The target is a DUF6795 domain-containing protein from Pseudoalteromonas sp. SR45-5.

Target sequence: MFGLIKKYDVHMCSEVKGIITLNGNPVEGVLINRSLKFAHKIEKEDQVITASDGAFNMPEVVVESKIPGDMFSHEVTYQLITAIHGGEEYELWSSKLN

Starting antibody Fv, numbered sequentially along each chain: VH: QVQLQESGPGLVKPSETLSLTCTVSGGFRQWSFWRDTWIRQSPGKGLEWIGHIDYEGDTYYNPSLKSRLTISIDTSKTQFSLKLSSVTAADTAIYYCVRERIFRNKPIWGQGTMVTVSS VL: DIQMTQSPSSLSASVGDRVTITCQASQDDNADLNWYQQKPGKAPKLLIYDEDKPHTGVPSRFSGSGSGTDFTFTISSLQPEDIATYFCQHDSDNTKAFGGGTKVEIK

Co-folded model of the target and the binder:
């Protein structure tokens, strides 16, 4: 049976890799948070912790949508990546993509 | 613990300009993707959005107030303000300032300040 | 220009009762729908965001549902501390609109 519902893949963020250092030294145990928002409606959030060499990796995020708001080419994707360490949150990356 | 506090005169004469400041305290970090909002509440009209200024400095105003309204923020992002000109008794209300982020949708409200427009 | 119609304007119920409050938007514009609680002399407190998501620390008896133009807020078992006025808020990047409020009292 074929389906009657058309769905679209929305690429919200590419794979993110990095290394956290403080004064040139790798920092283990830093919580990396990624917040993604598309069309003020679709939100995703994920987290990883830096390894002993300060490295972290976050996978690509793609979501499926059937909502008409996804038809507009002007929809915005917000991307925010922060590091949480010592009770403080630091902005590592932010982007507003049209 | 980020906190917001409204300040300004509690009494304003008709036809004059209402001026309020919201002070943000408690170690706020400057992040992208936030909005600073003014909302008022009166017994007759309930809660009413006045307008907001976002992290890029763009302002958005309630159309019913737009011609009399200015919202601004200082360079340190620790104070934002409201100016409403040509006030009447209809502008008597409790005024709230609110800081919110686009992500995590966790608004921070001030305590509110009563402003009375009376001669 | 979104108008929010909130019903009822007031209600009275017994402890343990299920309470239901509704909001209807004049049009569907893909905005967020939030629910606030306000006690006398206090600022509004966010309970439910984005239709059905509880804000941090909100008791499980509070819930929201709905989409498009029709939205519902529920208190599954009313408690004495739930005496308050409840508001829906339609929230977009450019504008906000509030429902007229529902005053909840205990019989």
């Amino acid at each position: 049976m074929f389906g009657l519902i058309k769905k679209y893949d929305v690429h919200m963020c590419s794979e993110v890799k990095g290394i956290i250092t403080l004064n040139g030294n790798p920092v283990e145990g830093v919580l990396i948070n990624r917040s993604l928002k598309f069309a003020h409606k679709i939100e995703k959030e994920d987290q990883v912790i830096t390894a002993s060499d300060g490295a972290f990796n976050m996978p690509e995020v793609v979501v499926e949508s059937k909502i008409p708001g996804d038809m507009f080419s002007h929809e915005v994707t917000y991307q925010l990546i922060t590091a949480i360490h010592g009770g403080e949150e630091y902005e590592l990356w932010s982007s507003k993509l049209n | 613990q980020v906190q917001l506090q409204e300040s300004g005169p509690g009494l304003v004469k008709p036809s004059e300009t209402l001026s309020l400041t919201c002070t943000v305290s408690g170690g706020f970090r400057q992040w992208s993707f936030w909005r600073d909002t003014w909302i008022r509440q009166s017994p007759g009209k309930g809660l009413e959005w006045i307008g907001h200024i976002d992290y890029e400095g763009d302002t958005y105003y309630n159309p019913s107030l737009k011609s009399r309204l200015t919202i601004s923020i200082d360079t340190s992002k620790t104070q934002f303000s409201l100016k409403l000109s040509s006030v009447t008794a209809a502008d008597t209300a409790i005024y709230y300032c609110v800081r919110e982020r686009i992500f995590r949708n966790k608004p921070i409200w001030g305590q509110g300040t009563m402003v009375t427009v009376s001669s | 220009d979104i108008q929010m119609t909130q019903s009822p304007s007031s209600l009275s119920a017994s402890v343990g009762d299920r309470v239901t409050i509704t909001c209807q938007a004049s049009q569907d514009d893909n905005a967020d729908l939030n629910w606030y609680q306000q006690k006398p002399g206090k600022a509004p407190k966010l309970l439910i965001y984005d239709e059905d998501k509880p804000h941090t620390g909100v008791p499980s008896r509070f819930s929201g549902s709905g989409s498009g133009t029709d939205f519902t807020f529920t208190i599954s078992s009313l408690q004495p501390e739930d005496i308050a006025t409840y508001f829906c808020q339609h929230d977009s990047d450019n504008t906000k609109a509030f429902g007229g409020g529902t005053k909840v009292e205990i019989k």

All structures and outcomes here are computed, not measured, and real binding may differ.

## Mutant 1

Q: Heavy R104 forms a salt bridge with target E45, while light D93 grazes target H40 and Y78. Are heavy R104K and light D93S together positive, negative or null for predicted affinity?

A: Null, most likely. K104 keeps the salt bridge, probably because it keeps the charge, and S93 gives up only marginal contact. The start remains the running best.

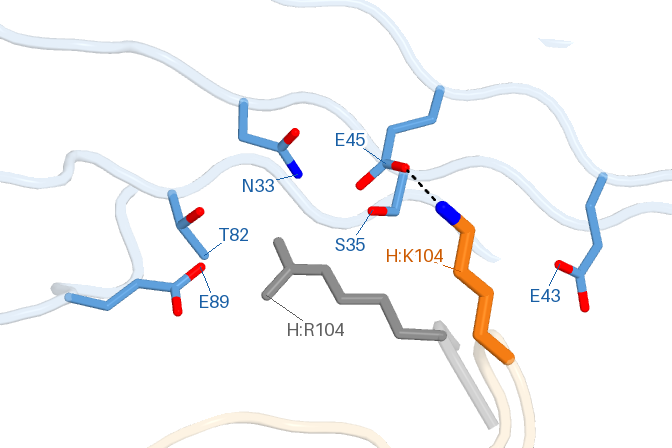
Heavy R104K near target E45, with the old side chain gray, the new one orange and target residues blue. These views use one predicted model apiece and draw its polar contacts as dashes; the text counts only contacts that most of the models share.

## Mutant 2

Q: Heavy W31 rests against target E89, and light N30 brushes target A39, H40 and K41. Would heavy W31F with light N30D bind more weakly or strongly than the running best?

A: Probably neither; the predictions are roughly equal. F31 touches target E89 and E91, while D30 hydrogen-bonds to target S73 and meets H74. These contacts bring no evident advantage.

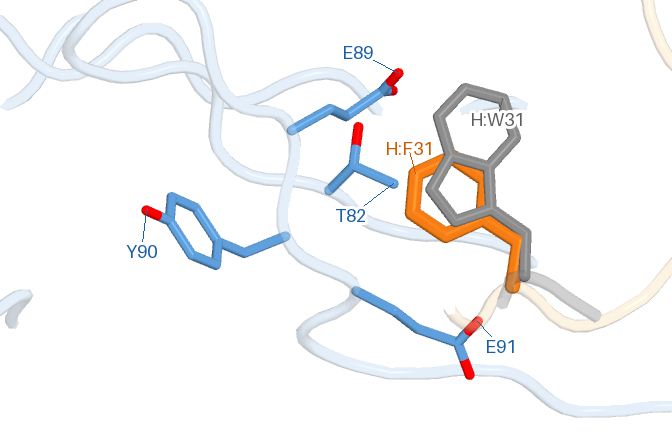
Heavy W31F beside target E89 and E91.

## Mutant 3

Q: Heavy W31 lies against target E89; light N94 has no lasting contact. Does binding rise after heavy W31K and light N94Y?

A: Yes, predicted binding rises, making this the running best. K31 only skims target E91, but Y94 reaches target H74, and light D93 hydrogen-bonds to target H40. Added aromatic packing may help, though neither substitution is tested alone.

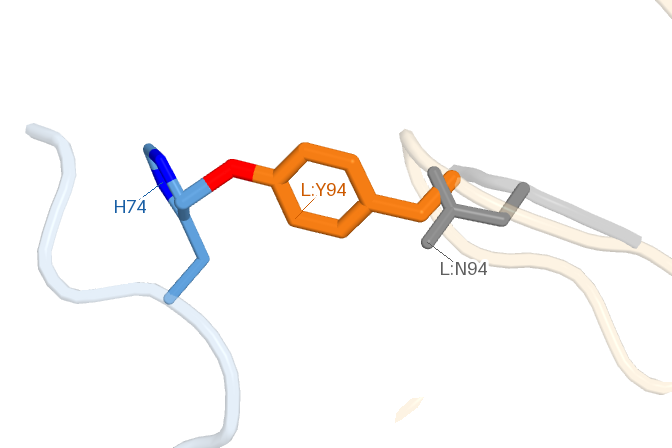
Light N94Y beside target H74.

## Mutant 4

Q: Heavy F28 makes no consistent contact, and heavy K31 skims target E91. Which better describes heavy F28K with heavy K31I: a stronger binder or a weaker one?

A: A stronger binder, by prediction, and both substitutions carry forward. K28 stays unengaged, while I31 nestles against target L80, E89 and E91. Its branched hydrocarbon plausibly suits the leucine and the glutamates' nonpolar stems, although K28 could contribute indirectly.

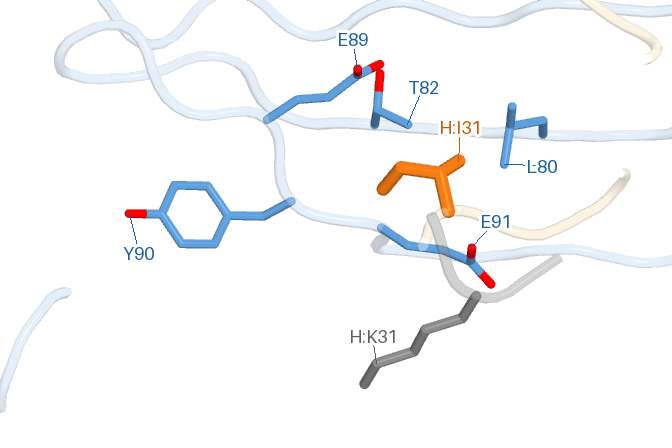
Heavy K31I among target L80, E89 and E91.

## Mutant 5

Q: Heavy Y55 grazes target K96, and heavy I102 leans on target Y78. Do heavy Y55R and I102V weaken the interaction?

A: No, the modelled interaction is essentially unaffected. R55 pairs with target E91 and hydrogen-bonds to S94; V102 retains target Y78 and adds a backbone bond to K37. Heavy S32 loses its backbone bond to target E91, so gains and losses may cancel.

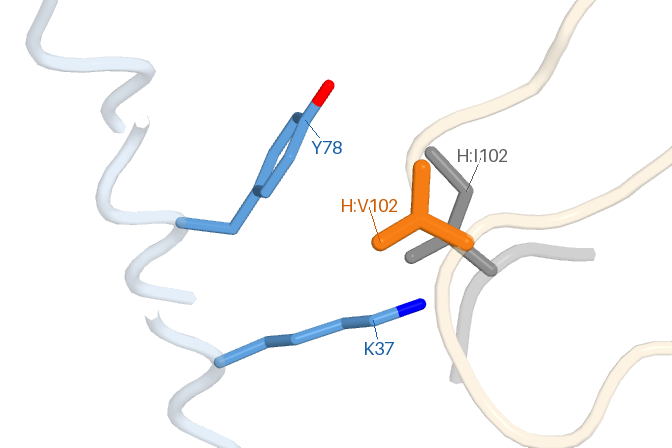
Heavy I102V near target K37 and Y78.

## Mutant 6

Q: Heavy I31 contacts target L80, E89 and E91; heavy F103 covers target S35, L36, K37, Y78 and L80. What happens to affinity with heavy I31Y and F103N?

A: Predicted affinity falls. The binder shifts, leaving Y31 against target E89 and N103 against target E43. Small, polar asparagine probably cannot cover the largely nonpolar patch, though Y31 may share the blame.

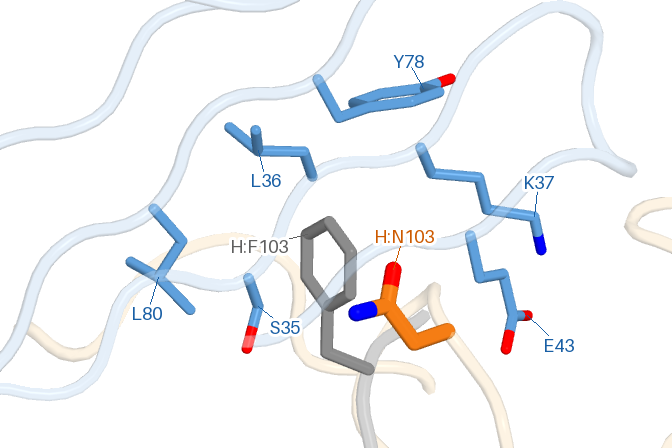
Heavy F103N with target S35, L36, K37, E43, Y78 and L80.

## Mutant 7

Q: Heavy S32 hydrogen-bonds to target E91 and S94. Heavy R104 bonds to target S35 and forms salt bridges with E45 and E89. Are heavy S32D and R104Y positive, negative or null for affinity?

A: Strongly negative, the prediction suggests. D32 merely brushes target L80, and Y104 holds no stable contact. Adding a negative charge and removing a positive one likely suits these target glutamates poorly.

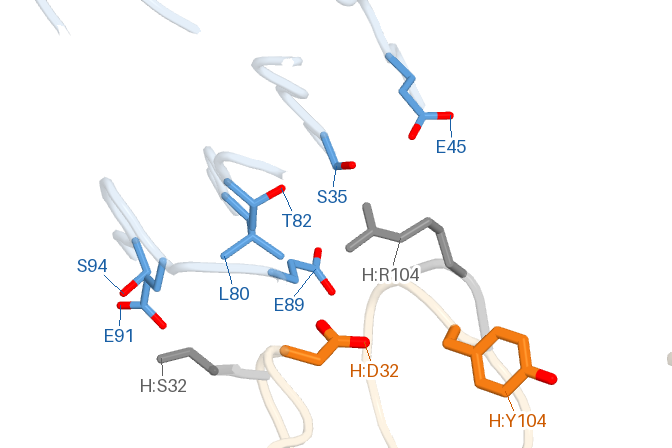
Heavy R104Y and S32D near target E45, E89, E91 and S94.

## Mutant 8

Q: Heavy R101 has no persistent contact, while heavy R104 engages target S35, E45 and E89. Would heavy R101W with R104N bind more weakly or strongly?

A: Probably neither; modelled binding is comparable. N104 only grazes target E43, while W101 settles against target L80. Either the hydrophobic contact compensates, or the lost salt bridges matter less than they appear to.

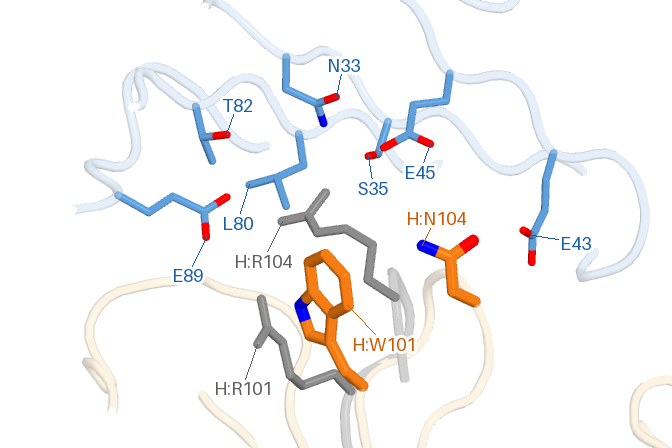
Heavy R104N and R101W near target E43, E45 and L80.

## Mutant 9

Q: Heavy S32 bonds to target E91 and S94, and light Y94 now just brushes target H40. Does binding rise after heavy S32G and light Y94I?

A: No, predicted binding stays flat. G32 keeps the backbone bond to target E91, and I94 makes no lasting contact. The serine hydroxyl seems dispensable, and the tyrosine ring looks inessential here.

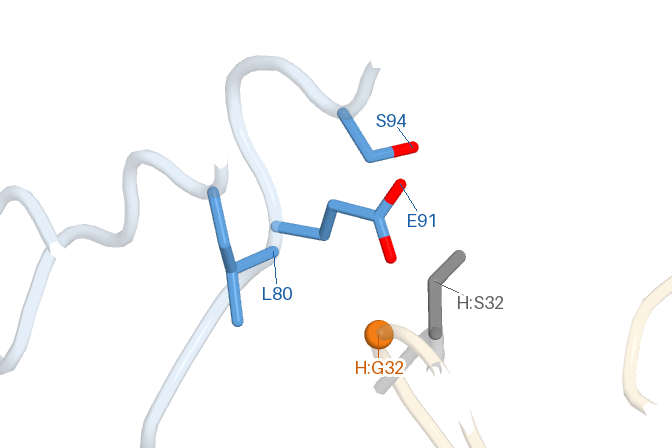
Heavy S32G beside target E91 and S94.

## Mutant 10

Q: Heavy I31 meets target L80, E89 and E91; heavy R104 engages target S35, E45 and E89. Do heavy I31V and R104H make a stronger binder or a weaker one?

A: A weaker one, as modelled. V31 keeps the same partners, while H104 only hydrogen-bonds to target E45. Lost charge or valine's smaller surface could be responsible, but mutant 8 cautions against blaming charge alone.

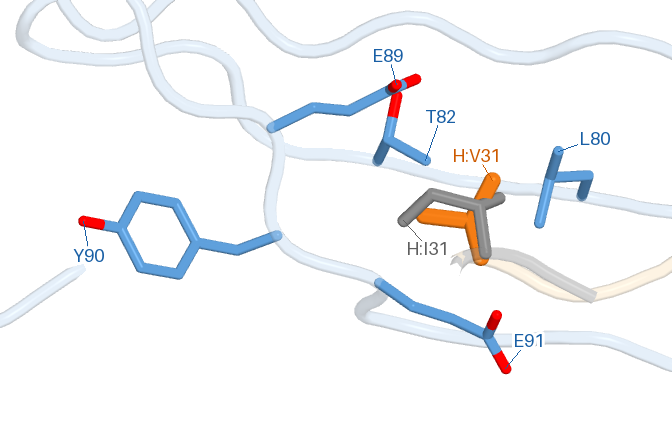
Heavy I31V among target L80, E89 and E91.

## Mutant 11

Q: Heavy R29 pairs with target E88 and lies against Y90; heavy F103 covers the patch around target L36 and Y78. Do heavy R29M and F103L weaken the interaction?

A: Yes, the predicted interaction weakens. M29 disengages, while L103 keeps most of the patch, missing target L36. Losing the salt bridge to target E88 is the likelier cause.

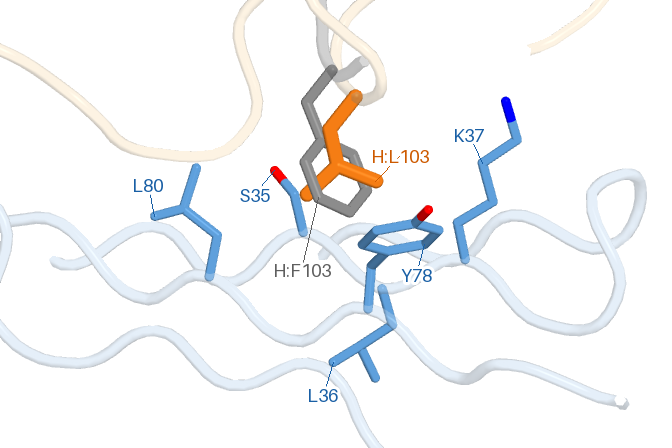
Heavy F103L facing target S35, L36, K37, Y78 and L80.

## Mutant 12

Q: Heavy I31 sits by target L80, E89 and E91, and heavy S32 bonds to target E91 and S94. What happens to affinity with heavy I31V and S32I?

A: Expected affinity falls. V31 touches target L80, T82 and E89, while I32 meets target E91 and S94 without hydrogen bonds. Bulk may disrupt the backbone bond that glycine preserves, though valine also features in the weaker mutant 10.

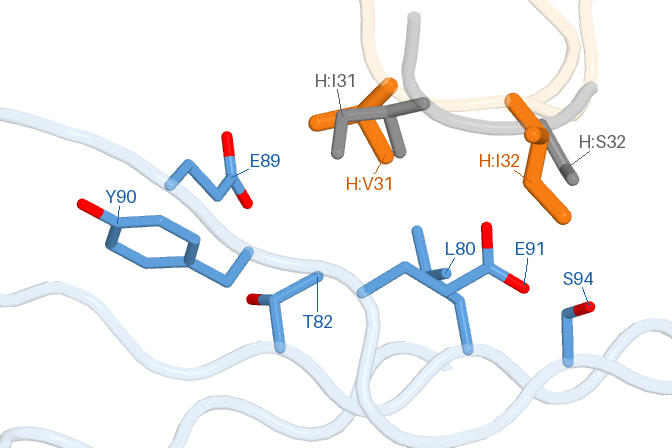
Heavy I31V and S32I near target L80, E89, E91 and S94.

## Mutant 13

Q: Heavy Y55 skims target K96, and heavy R104 engages target S35, E45 and E89. Are heavy Y55R and R104K positive, negative or null for affinity?

A: Null, most likely, although the modelled binder shifts. R55 engages target E91 and S94; K104 pairs with target E45 and bonds through backbone to E43. Heavy S32 again loses its backbone bond, suggesting that R55 trades one grip on target E91 for another.

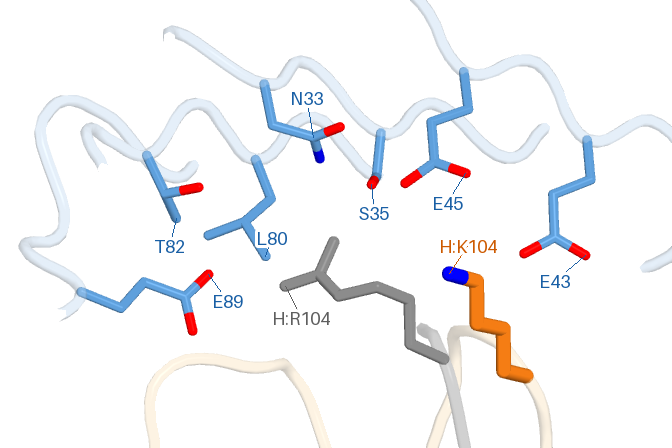
Heavy R104K near target E43 and E45.

## Mutant 14

Q: Heavy R29 holds target E88 and Y90; heavy I31 contacts target L80, E89 and E91. Would heavy R29G with I31F bind more weakly or strongly?

A: More weakly, the prediction indicates. G29 just grazes target E89, while F31 extends its packing to target T82 and Y90. As in mutant 11, losing the arginine is a plausible cause.

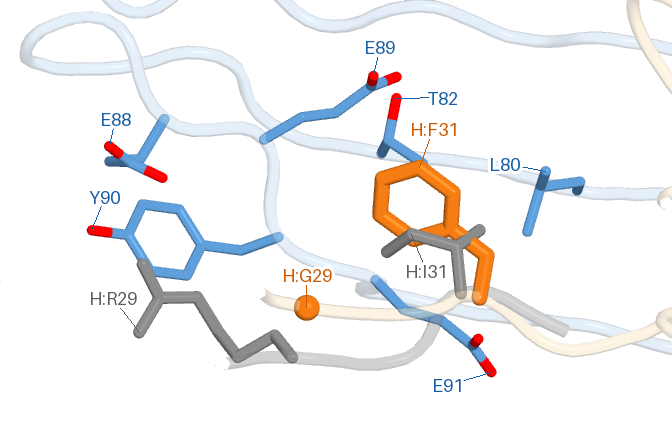
Heavy I31F and R29G near target E88, E89 and Y90.

## Mutant 15

Q: Heavy F33 spans target Y78, Q79, L80, S94 and S95, and heavy I102 touches target Y78. Does binding rise after heavy F33R and I102V?

A: No, predicted binding falls. R33 touches target L80 and hydrogen-bonds to S94, V102 behaves as in mutant 5, and heavy R35 approaches the like-charged target K37. Since V102 is tolerated there, charge on this partly hydrophobic surface is the likelier problem.

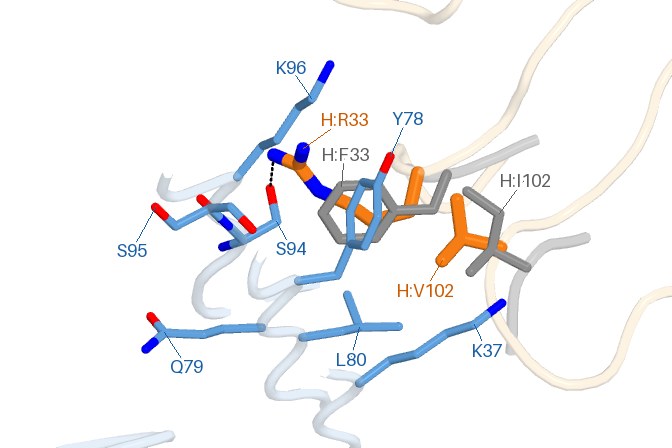
Heavy F33R and I102V near target K37, Y78, L80 and S94.

## Mutant 16

Q: Heavy F103 covers the patch around target L36 and Y78, while light D32 brushes target K41. Do heavy F103L and light D32F make a stronger binder or a weaker one?

A: Neither; it is expected to bind equivalently. L103 again misses only target L36, and F32 lies against target K37, K41 and E43. Leucine seems adequate, unless F32 masks a loss.

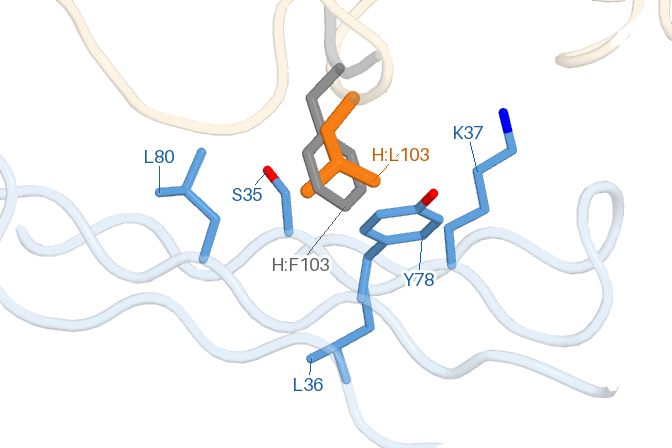
Heavy F103L against target S35, K37, Y78 and L80.

## Mutant 17

Q: Heavy F33 spans target Y78, Q79, L80, S94 and S95; heavy R35 has no stable contact. Do heavy F33L and R35K weaken the interaction?

A: No, the predicted interaction tightens, and both substitutions are kept. L33 touches only target Y78, K35 remains unengaged, and heavy D54 and D58 form salt bridges with target K96. Those bridges also appear in mutants that do not improve, so contacts alone do not explain the gain.

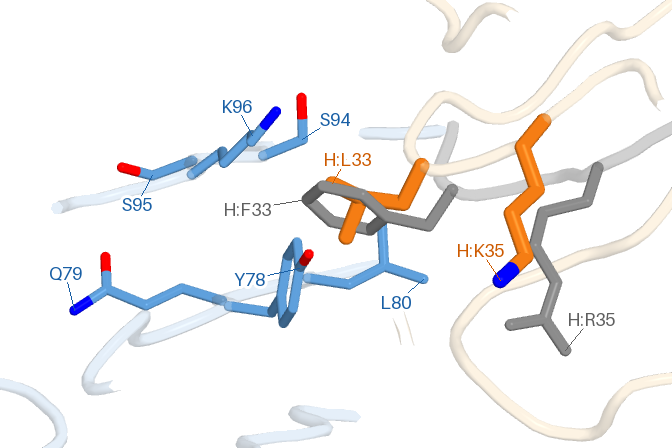
Heavy F33L and R35K near target Y78, L80 and K96.

## What the target favors

Mutant 17 is the overall best, carrying heavy F28K, W31I, F33L and R35K with light N94Y. It is predicted to bind far better than the start, with moderate confidence in its interface.

Final sequence: VH: QVQLQESGPGLVKPSETLSLTCTVSGGKRQISLWKDTWIRQSPGKGLEWIGHIDYEGDTYYNPSLKSRLTISIDTSKTQFSLKLSSVTAADTAIYYCVRERIFRNKPIWGQGTMVTVSS VL: DIQMTQSPSSLSASVGDRVTITCQASQDDNADLNWYQQKPGKAPKLLIYDEDKPHTGVPSRFSGSGSGTDFTFTISSLQPEDIATYFCQHDSDYTKAFGGGTKVEIK

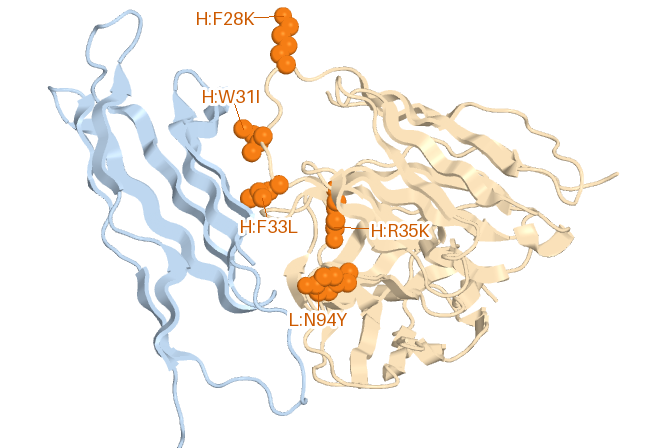
The final complex, with target pale blue, binder pale orange and side chains changed from the start as orange spheres.

Paired substitutions leave individual preferences tentative, but the predictions favor hydrophobic side chains around target Y78 and L80: isoleucine at heavy 31, leucine at heavy 33, isoleucine or valine at heavy 102, and phenylalanine or perhaps leucine at heavy 103. Heavy 32 is best kept small and uncharged, preserving its backbone bond to target E91.

Complementary charges surround this core. Heavy R29 pairs with target E88, heavy R104 or lysine with target E45, heavy D54 and D58 with target K96, and light D32 and E51 with target K41. Light D93 and Y94 meet target H40 and H74, but appear replaceable.

The predictions discourage removing heavy R29 or introducing aspartate or isoleucine at heavy 32, arginine at heavy 33, or asparagine at heavy 103. Valine or tyrosine at heavy 31 and tyrosine or histidine at heavy 104 also appear only in mutants predicted to bind more weakly.